How does an antibody grip a surface that mixes exposed backbone, small hydrophobic patches and long charged side chains? That was the problem posed by this site on a gene transfer agent protein from Alphaproteobacteria, where a glycine-rich helical stretch lay beside a second helix and loops bearing lysine and arginine.

Target sequence: MSEAGFAAINQAIKAHLLADGALMGGLKGVFDEPDHRARLPYAIIGPHSISDWSAQNLDGTNWRITIRVFSRHPANREVLLLADQIRARLLDGGLAIEGWHLAHLQFEGLQSLRDGDGVSQAQLRFKALIHRL

Starting antibody Fv: VH: EVQLQESGPSLVKPSQTLSLTCSVTGDDVEDDVWSWIRKFPGNKLEYMGYISPDGSTFYHPSLKSRISITRDTSKNQHYLQLSSVTTEDTATYYCANNQPEYWGEGTLVTVSA VL: DIVLTQSPATLSVTPGDSVSLSCRASQSVGLLLHWYQQKSHESPRLLIKYADLRASGIPSRFSGSGSGTDFTLSINSVETEDFGMYFCQQSKQTPPTFGGGTKLEIK

A model of the two together, with the target as the first chain:
């Protein structure tokens, strides 16, 4: 059950982001799983989770949705600006998930970090209330 | 390292389809977002659209009915087609990656009867 | 569409002068404003992204500032290689748009 829901959410988010011409001026791609050739900056959709045991109801489940943005630019600001663009794009009311009803989508927060190879990361978290149609 | 080269006709008649090729060296065409930008007489730049690594496209709303951006990964090229051209489509056409960071040298296309 | 208005249209200077080029947006673009340079007979290149972040390899005499609707590209001590066209571009709203450009020329 969660696999079908996660696949539908991933496809919807990917398509919605890729259609934003202003956002894609700054991203080299939006991926589920980038290969080693993927060019920075990019976004990765996931990982997602159901936040607790009560959230695993198939009919009205609260899901934690994650989008991760990566950049190698020396200033951390690029990754944060891209993350804010992604946040605004997801919250614009146009996200539709085939086969599912998105009843609520709420931004929960952003965490930034720099990994050991000089890549900056911003992690966006959203809570979504999703019903199967 | 990345080099981009536009090619195609320099003169196109009104109502025809403008077809341009961008040859990419130093990168694989499936690994970046590849765009077309044009510069009109008077130095006005217009971002025409792009093709993403997964093959999805974006087109400027004013061009959406007449534009097609495609690619051929075996030839490492991407292409612009602009149908039903008028003299107002006379411009220097550039291929580029996104931001854009790397631009081709540009090719002047004149639309004239 | 967001209209970007660049001023002045032409700026004539002597090498060694310091200059400022203006870009004004018809509505707020936050920090999502970028600057490009195109020298005669050359491809354009990215100078500044996100209002004030220099692109890789861009000399420190170039700097950007501003937010919202008013942005400035500054060149401290113009060099002969700096003459050419300068364009701003916004990426806040689809479609992305460019300014009309400022020509920097030798006095």
């Amino acid at each position: 059950m969660s696999e079908a829901g996660f696949a539908a959410i991933n496809q919807a988010i990917k398509a919605h982001l890729l259609a934003d011409g202003a956002l894609m001026g700054g991203l080299k791609g939006v991926f589920d799983e980038p290969d080693h050739r993927a060019r920075l900056p990019y976004a990765i959709i996931g990982p997602h989770s159901i936040s607790d045991w009560s959230a695993q109801n198939l009919d009205g489940t609260n899901w934690r949705i994650t989008i991760r943005v990566f950049s190698r630019h020396p200033a951390n600001r690029e990754v944060l600006l891209l993350a804010d663009q992604i946040r605004a794009r997801l919250l614009d009311g146009g996200l539709a998930i085939e086969g599912w009803h998105l009843a609520h989508l709420q931004f929960e927060g952003l965490q930034s970090l720099r990994d050991g190879d000089g890549v900056s990361q911003a992690q966006l978290r959203f809570k979504a209330l999703i019903h199967r149609l | 390292e990345v080099q981009l080269q536009e090619s195609g006709p320099s003169l196109v008649k009104p109502s025809q389809t403008l077809s341009l090729t961008c040859s990419v060296t130093g990168d694989d065409v499936e690994d970046d977002v590849w765009s077309w930008i044009r510069k009109f007489p008077g130095n006005k730049l217009e971002y025409m659209g792009y093709i993403s690594p997964d093959g999805s496209t974006f087109y400027h709303p004013s061009l959406k009915s007449r534009i097609s951006i495609t690619r051929d990964t075996s030839k490492n090229q991407h292409y612009l087609q602009l149908s039903s051209v008028t003299t107002e489509d006379t411009a220097t056409y550039y291929c580029a990656n996104n931001q854009p960071e790397y631009w081709g040298e540009g090719t002047l296309v004149t639309v004239s009867a | 569409d967001i209209v970007l208005t660049q001023s002045p249209a032409t700026l004539s200077v002597t090498p060694g002068d310091s200059v400022s080029l203006s870009c004004r947006a018809s509505q707020s673009v936050g920090l999502l404003l970028h600057w490009y340079q195109q020298k005669s007979h050359e491809s354009p290149r990215l100078l500044i992204k996100y209002a004030d972040l220099r692109a890789s390899g861009i000399p420190s005499r170039f700097s950007g500032s501003g937010s919202g609707t008013d942005f400035t590209l500054s060149i401290n001590s113009v060099e002969t290689e700096d003459f050419g066209m300068y364009f701003c571009q916004q990426s806040k709203q689809t479609p992305p748009t460019f300014g009309g450009g400022t020509k920097l020329e030798i006095k």

All structures and outcomes here were computed, so each verdict reflects a predicted interface and not a measured affinity. HC and LC mark the antibody's heavy and light chains, each numbered sequentially, and residues without a chain label belong to the target. Each mutant was made from the running best and compared with it.

With tryptophan in place of HC Asn98, in CDR-H3, predicted affinity fell sharply. The asparagine had hydrogen-bonded to the backbone of Met24 and Leu27 and to Lys28, while resting against Gly25 and Lys28. The mutant could not be placed reliably on the target. A small amide suits a close approach to backbone, and the indole was probably too bulky and too poor in hydrogen-bonding groups to stand in for it.

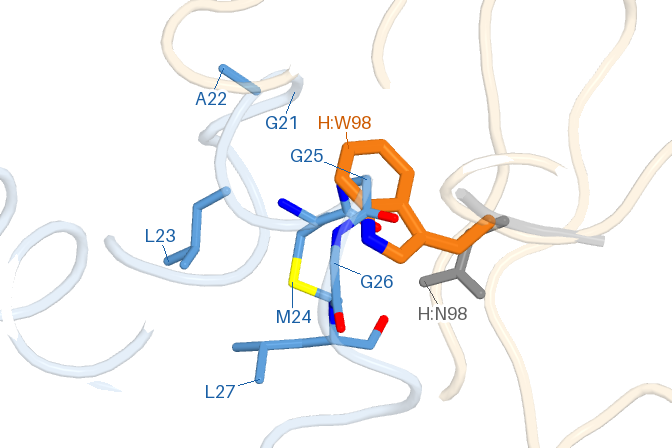
Tryptophan (orange) in place of HC Asn98 (gray), overlaid on the earlier pose, with target residues Gly21 to Leu27 in blue. These views use one predicted model apiece and draw its polar contacts as dashes; a bond that most other predictions lack is treated as absent in the text.

Lysine in place of HC Ser56, in CDR-H2, was predicted to impair binding severely. The serine had only grazed Leu18, whereas the lysine packed against it. Elsewhere, LC Ser91 gained contact with Ala22 and LC Leu53 lost Ala75. These small shifts did not explain so large a penalty.

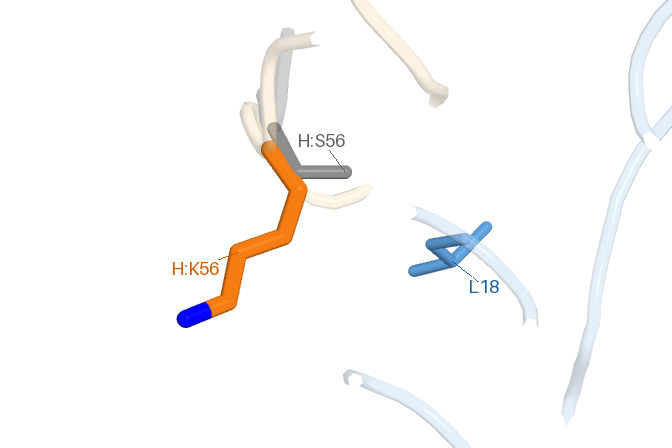
Lysine in place of HC Ser56, beside target Leu18.

Phenylalanine in place of HC Asp27, together with valine in place of LC Tyr50, was expected to reduce affinity greatly. The CDR-H1 aspartate had formed a salt bridge with Arg39, and the CDR-L2 tyrosine had lain against Glu78 and Leu81. No dependable model of the complex emerged. Phenylalanine cannot balance the arginine's charge and valine lacks the ring's reach, so either replacement could have been responsible.

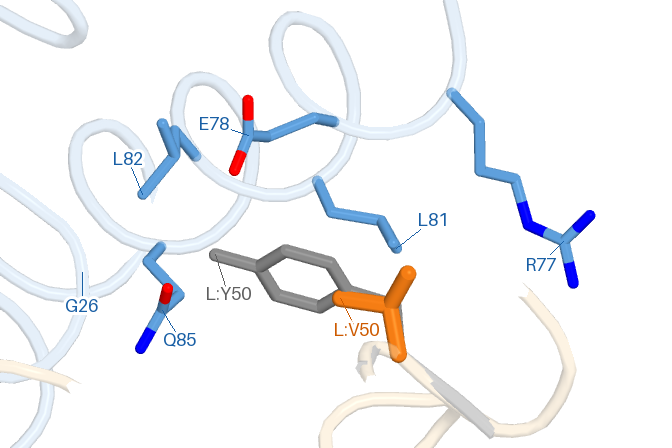
Valine in place of LC Tyr50, with target Arg77, Glu78, Leu81 and their neighbours.

Alanine in place of HC Ser52, in CDR-H2, left predicted affinity essentially unchanged. The serine had brushed Leu18 and Met24, and the alanine brushed only Leu18, while LC Lys49 lost its contact with His73. The hydroxyl apparently contributed little, and the replacement was not kept.

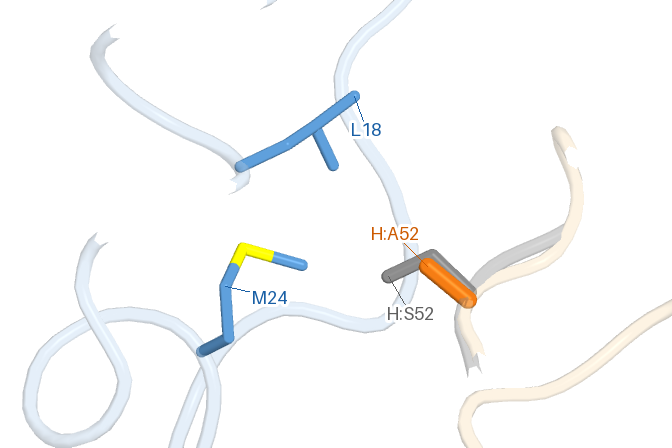
Alanine in place of HC Ser52, near target Leu18 and Met24.

A mutant with tyrosine in place of HC Gln99 and asparagine in place of LC Thr94 was predicted to impair binding. In CDR-H3, the tyrosine preserved a backbone hydrogen bond to Gly25 and added contact with Gly26. In CDR-L3, the asparagine kept the hydrogen bonds to Asp20 and the backbone of Gly21 and Ala22, and also pressed against Gly21. Among other shifts, LC Pro96 lost its own contact with Gly21. Larger side chains may have crowded this flat stretch, though the contacts gave no clear cause.

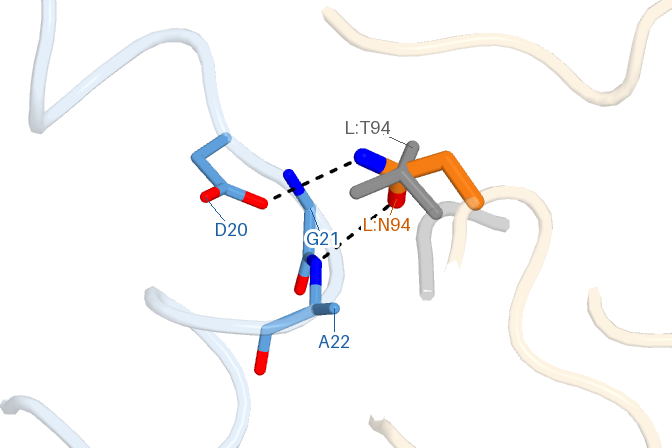
Asparagine in place of LC Thr94, with target Asp20, Gly21 and Ala22.

Proline in place of HC Asp27, combined with leucine in place of LC Lys92, brought a steep fall in predicted affinity. The aspartate had paired with Arg39, while the CDR-L3 lysine had scarcely reached Ala22. The mutant's position on the target was uncertain. Losing the salt bridge or constraining CDR-H1 with proline were plausible causes, but the leucine could not be excluded.

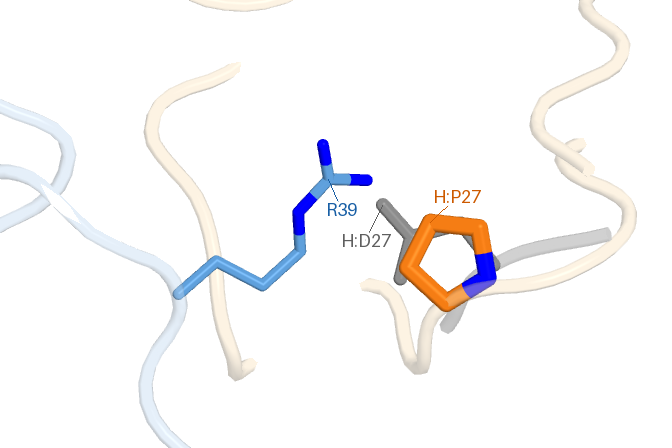
Proline in place of HC Asp27, near target Arg39.

With tryptophan in place of HC Asp31 and arginine in place of HC Val33, both in CDR-H1, affinity was expected to drop substantially. The tryptophan lay against Phe31, Asp35 and Arg37 of the target but gave up the aspartate's salt bridge to Arg37. Where the valine had touched Lys28, the arginine reached Met24 and hydrogen-bonded to the Gly21 backbone, and HC Tyr50 lost its hold on Leu18, Gly21 and Met24. Making this loop more positive probably suited the basic patch opposite it poorly.

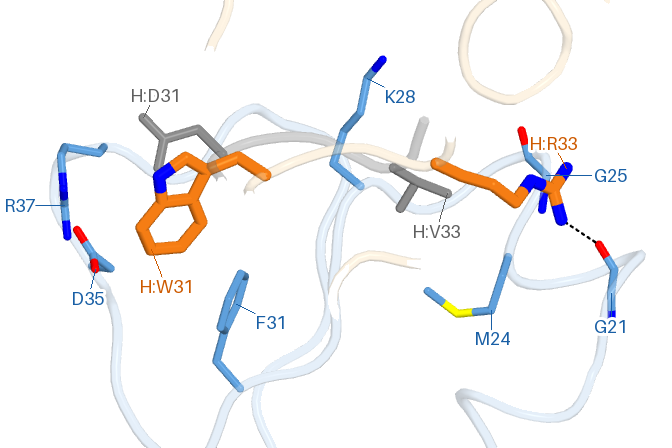
Tryptophan in place of HC Asp31 and arginine in place of HC Val33, with target residues including Gly21, Met24, Lys28, Phe31, Asp35 and Arg37.

Aspartate in place of HC Asn97, paired with phenylalanine in place of LC Tyr50, was expected to reduce affinity. The CDR-H3 asparagine had hardly met Lys28, but the aspartate formed salt bridges with both Lys28 and Arg39. Meanwhile HC Asp32 switched its bridge from Lys28 to Arg39, HC Glu30 lost Arg37 and HC Val33 lost Lys28. The phenylalanine retained Glu78 and Leu81 and added Leu82. The extra acid may have competed with existing partners, or the tyrosine hydroxyl may have been missed.

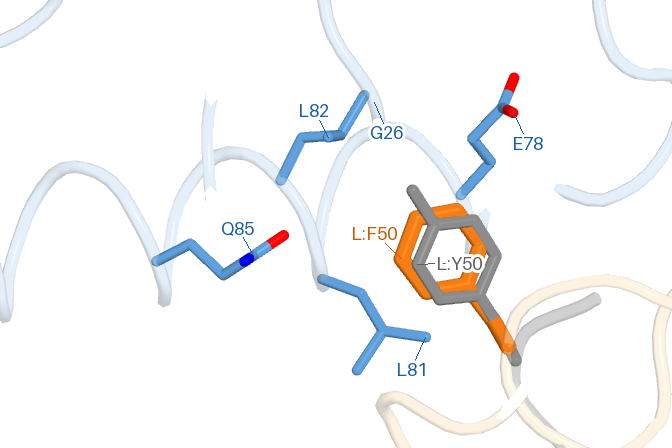
Phenylalanine in place of LC Tyr50, with target Gly26, Glu78, Leu81, Leu82 and Gln85.

Histidine in place of HC Asn98, along with methionine in place of LC Gln93, was predicted to weaken binding markedly. The histidine lay along Gly25 to Lys28 and hydrogen-bonded to the Gly26 backbone, but the asparagine's bonds to Met24, Leu27 and Lys28 were gone. The CDR-L3 methionine, like the glutamine, only skimmed Ala22. Taken with the tryptophan mutant at HC 98, this suggested that the amide's particular geometry mattered.

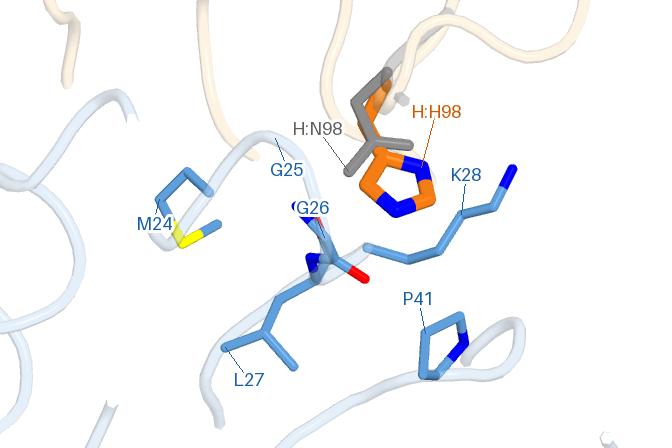
Histidine in place of HC Asn98, with target Met24 to Lys28 and Pro41.

With histidine in place of LC Leu53, in CDR-L2, predicted affinity rose. The leucine had touched His73, Ala75 and Arg77, whereas the histidine settled against His73 and Pro74. LC Tyr50 gained contact with His73 and a hydrogen bond to Glu78, and LC Leu32 reached Leu81. A flat, polar ring probably fitted this partly polar edge better and helped its neighbours to seat. This mutant displaced the starting design as the running best.

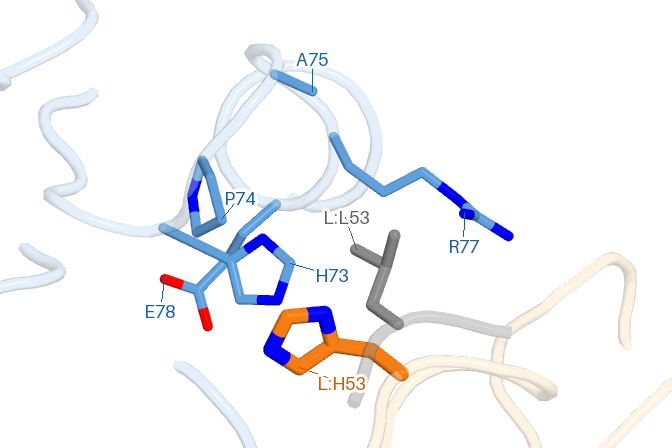
Histidine in place of LC Leu53, with target His73, Pro74, Ala75, Arg77 and Glu78.

Methionine in place of both LC Tyr50 and LC Asp52 was expected to reduce affinity drastically. The tyrosine had by then engaged His73, Arg77, Glu78 and Leu81, and the aspartate had formed a salt bridge with Arg77. The prediction yielded no trustworthy arrangement of the complex. Flexible thioethers offer no ring, hydroxyl or charge, which probably left CDR-L2 poorly matched to this helix.

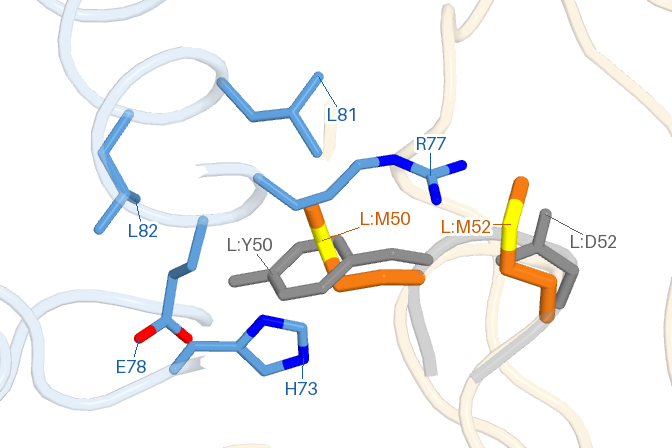
Methionine in place of LC Tyr50 and LC Asp52, overlaid on the earlier pose, with target His73, Arg77, Glu78, Leu81 and Leu82.

Leucine in place of HC Tyr50, together with glycine in place of LC Leu32, was predicted to improve binding. The CDR-H2 tyrosine had hydrogen-bonded to the backbone of Leu18 and Asp20 and covered Gly21 and Met24, and the leucine kept only Met24. In CDR-L1, packing against Leu81 and Gln85 dwindled to a faint touch on Leu81. HC Asp54 also lost a salt bridge to Lys14, and LC Leu31 lost Leu81.

In exchange, HC Asn98 and HC Gln99 gained hydrogen bonds to the backbone of Gly25 and Gly26 respectively, and the backbone of HC Asp31 bonded to Arg39. Removing bulk may have let CDR-H3 sit more snugly, although neither replacement was tested alone. Both were carried into the running best.

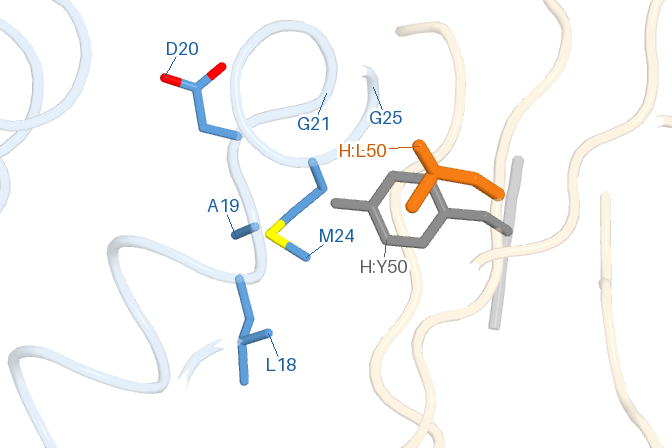
Leucine in place of HC Tyr50, with target Leu18 to Gly21, Met24 and Gly25.

Glycine in place of HC Glu30, in CDR-H1, made no appreciable difference to predicted affinity. The salt bridge to Arg37 disappeared and the glycine made no lasting contact. HC Asp31 also paired with that arginine, which perhaps made the glutamate redundant. The running best retained it.

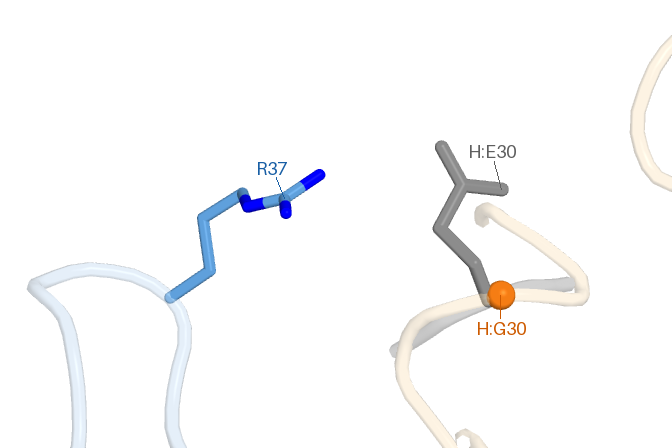
Glycine in place of HC Glu30, near target Arg37.

With glutamate in place of HC Asp27 and leucine in place of HC Phe58, predicted affinity fell a long way. The aspartate had bridged to Arg39 and the CDR-H2 phenylalanine had rested on Gly21, but the mutant found no convincing binding mode. Since charge and hydrophobic character were preserved, the acid's length or the ring's flat face may have mattered.

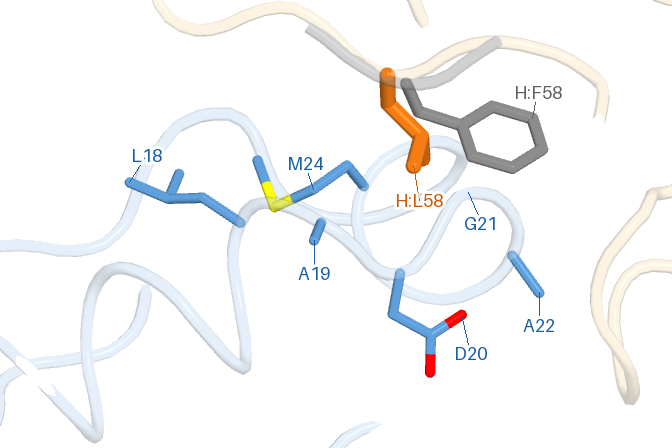
Leucine in place of HC Phe58, overlaid on the earlier pose, with target Leu18 to Ala22 and Met24.

The best design overall carried histidine in place of LC Leu53, leucine in place of HC Tyr50 and glycine in place of LC Leu32. Its interface was modelled with confidence, and its predicted affinity stood far above that of the start.

Final sequences: VH: EVQLQESGPSLVKPSQTLSLTCSVTGDDVEDDVWSWIRKFPGNKLEYMGLISPDGSTFYHPSLKSRISITRDTSKNQHYLQLSSVTTEDTATYYCANNQPEYWGEGTLVTVSA VL: DIVLTQSPATLSVTPGDSVSLSCRASQSVGLGLHWYQQKSHESPRLLIKYADHRASGIPSRFSGSGSGTDFTLSINSVETEDFGMYFCQQSKQTPPTFGGGTKLEIK

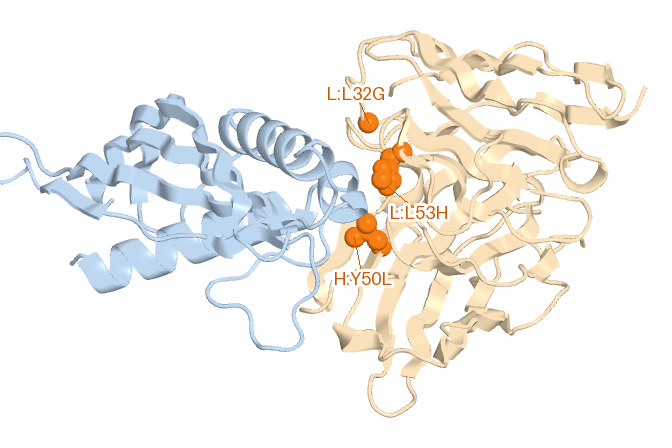
The final complex, with the target in pale blue, the antibody in pale orange and the side chains that differ from the start as orange spheres.

For this target, the predictions favored compact polar groups against the glycine-rich stretch, above all asparagine at HC 98, supported by glutamine at HC 99 and threonine at LC 94. They favored aspartates at HC 27, 31 and 32 facing Lys28, Arg37 and Arg39, while the acid at HC 30 was dispensable. From His73 to Leu81, the preferred partners were tyrosine at LC 50, aspartate at LC 52 and histidine at LC 53. Smaller residues at HC 50 and LC 32 were favored as a pair, with phenylalanine retained at HC 58.

Many of these preferences rested on paired replacements and remained tentative. The predictions argued against aromatic bulk at HC 98, lysine at HC 56, a more positive CDR-H1 and stripping CDR-L2 of its polar groups. Extra contacts alone did not ensure higher predicted affinity, especially when they displaced existing hydrogen bonds and salt bridges.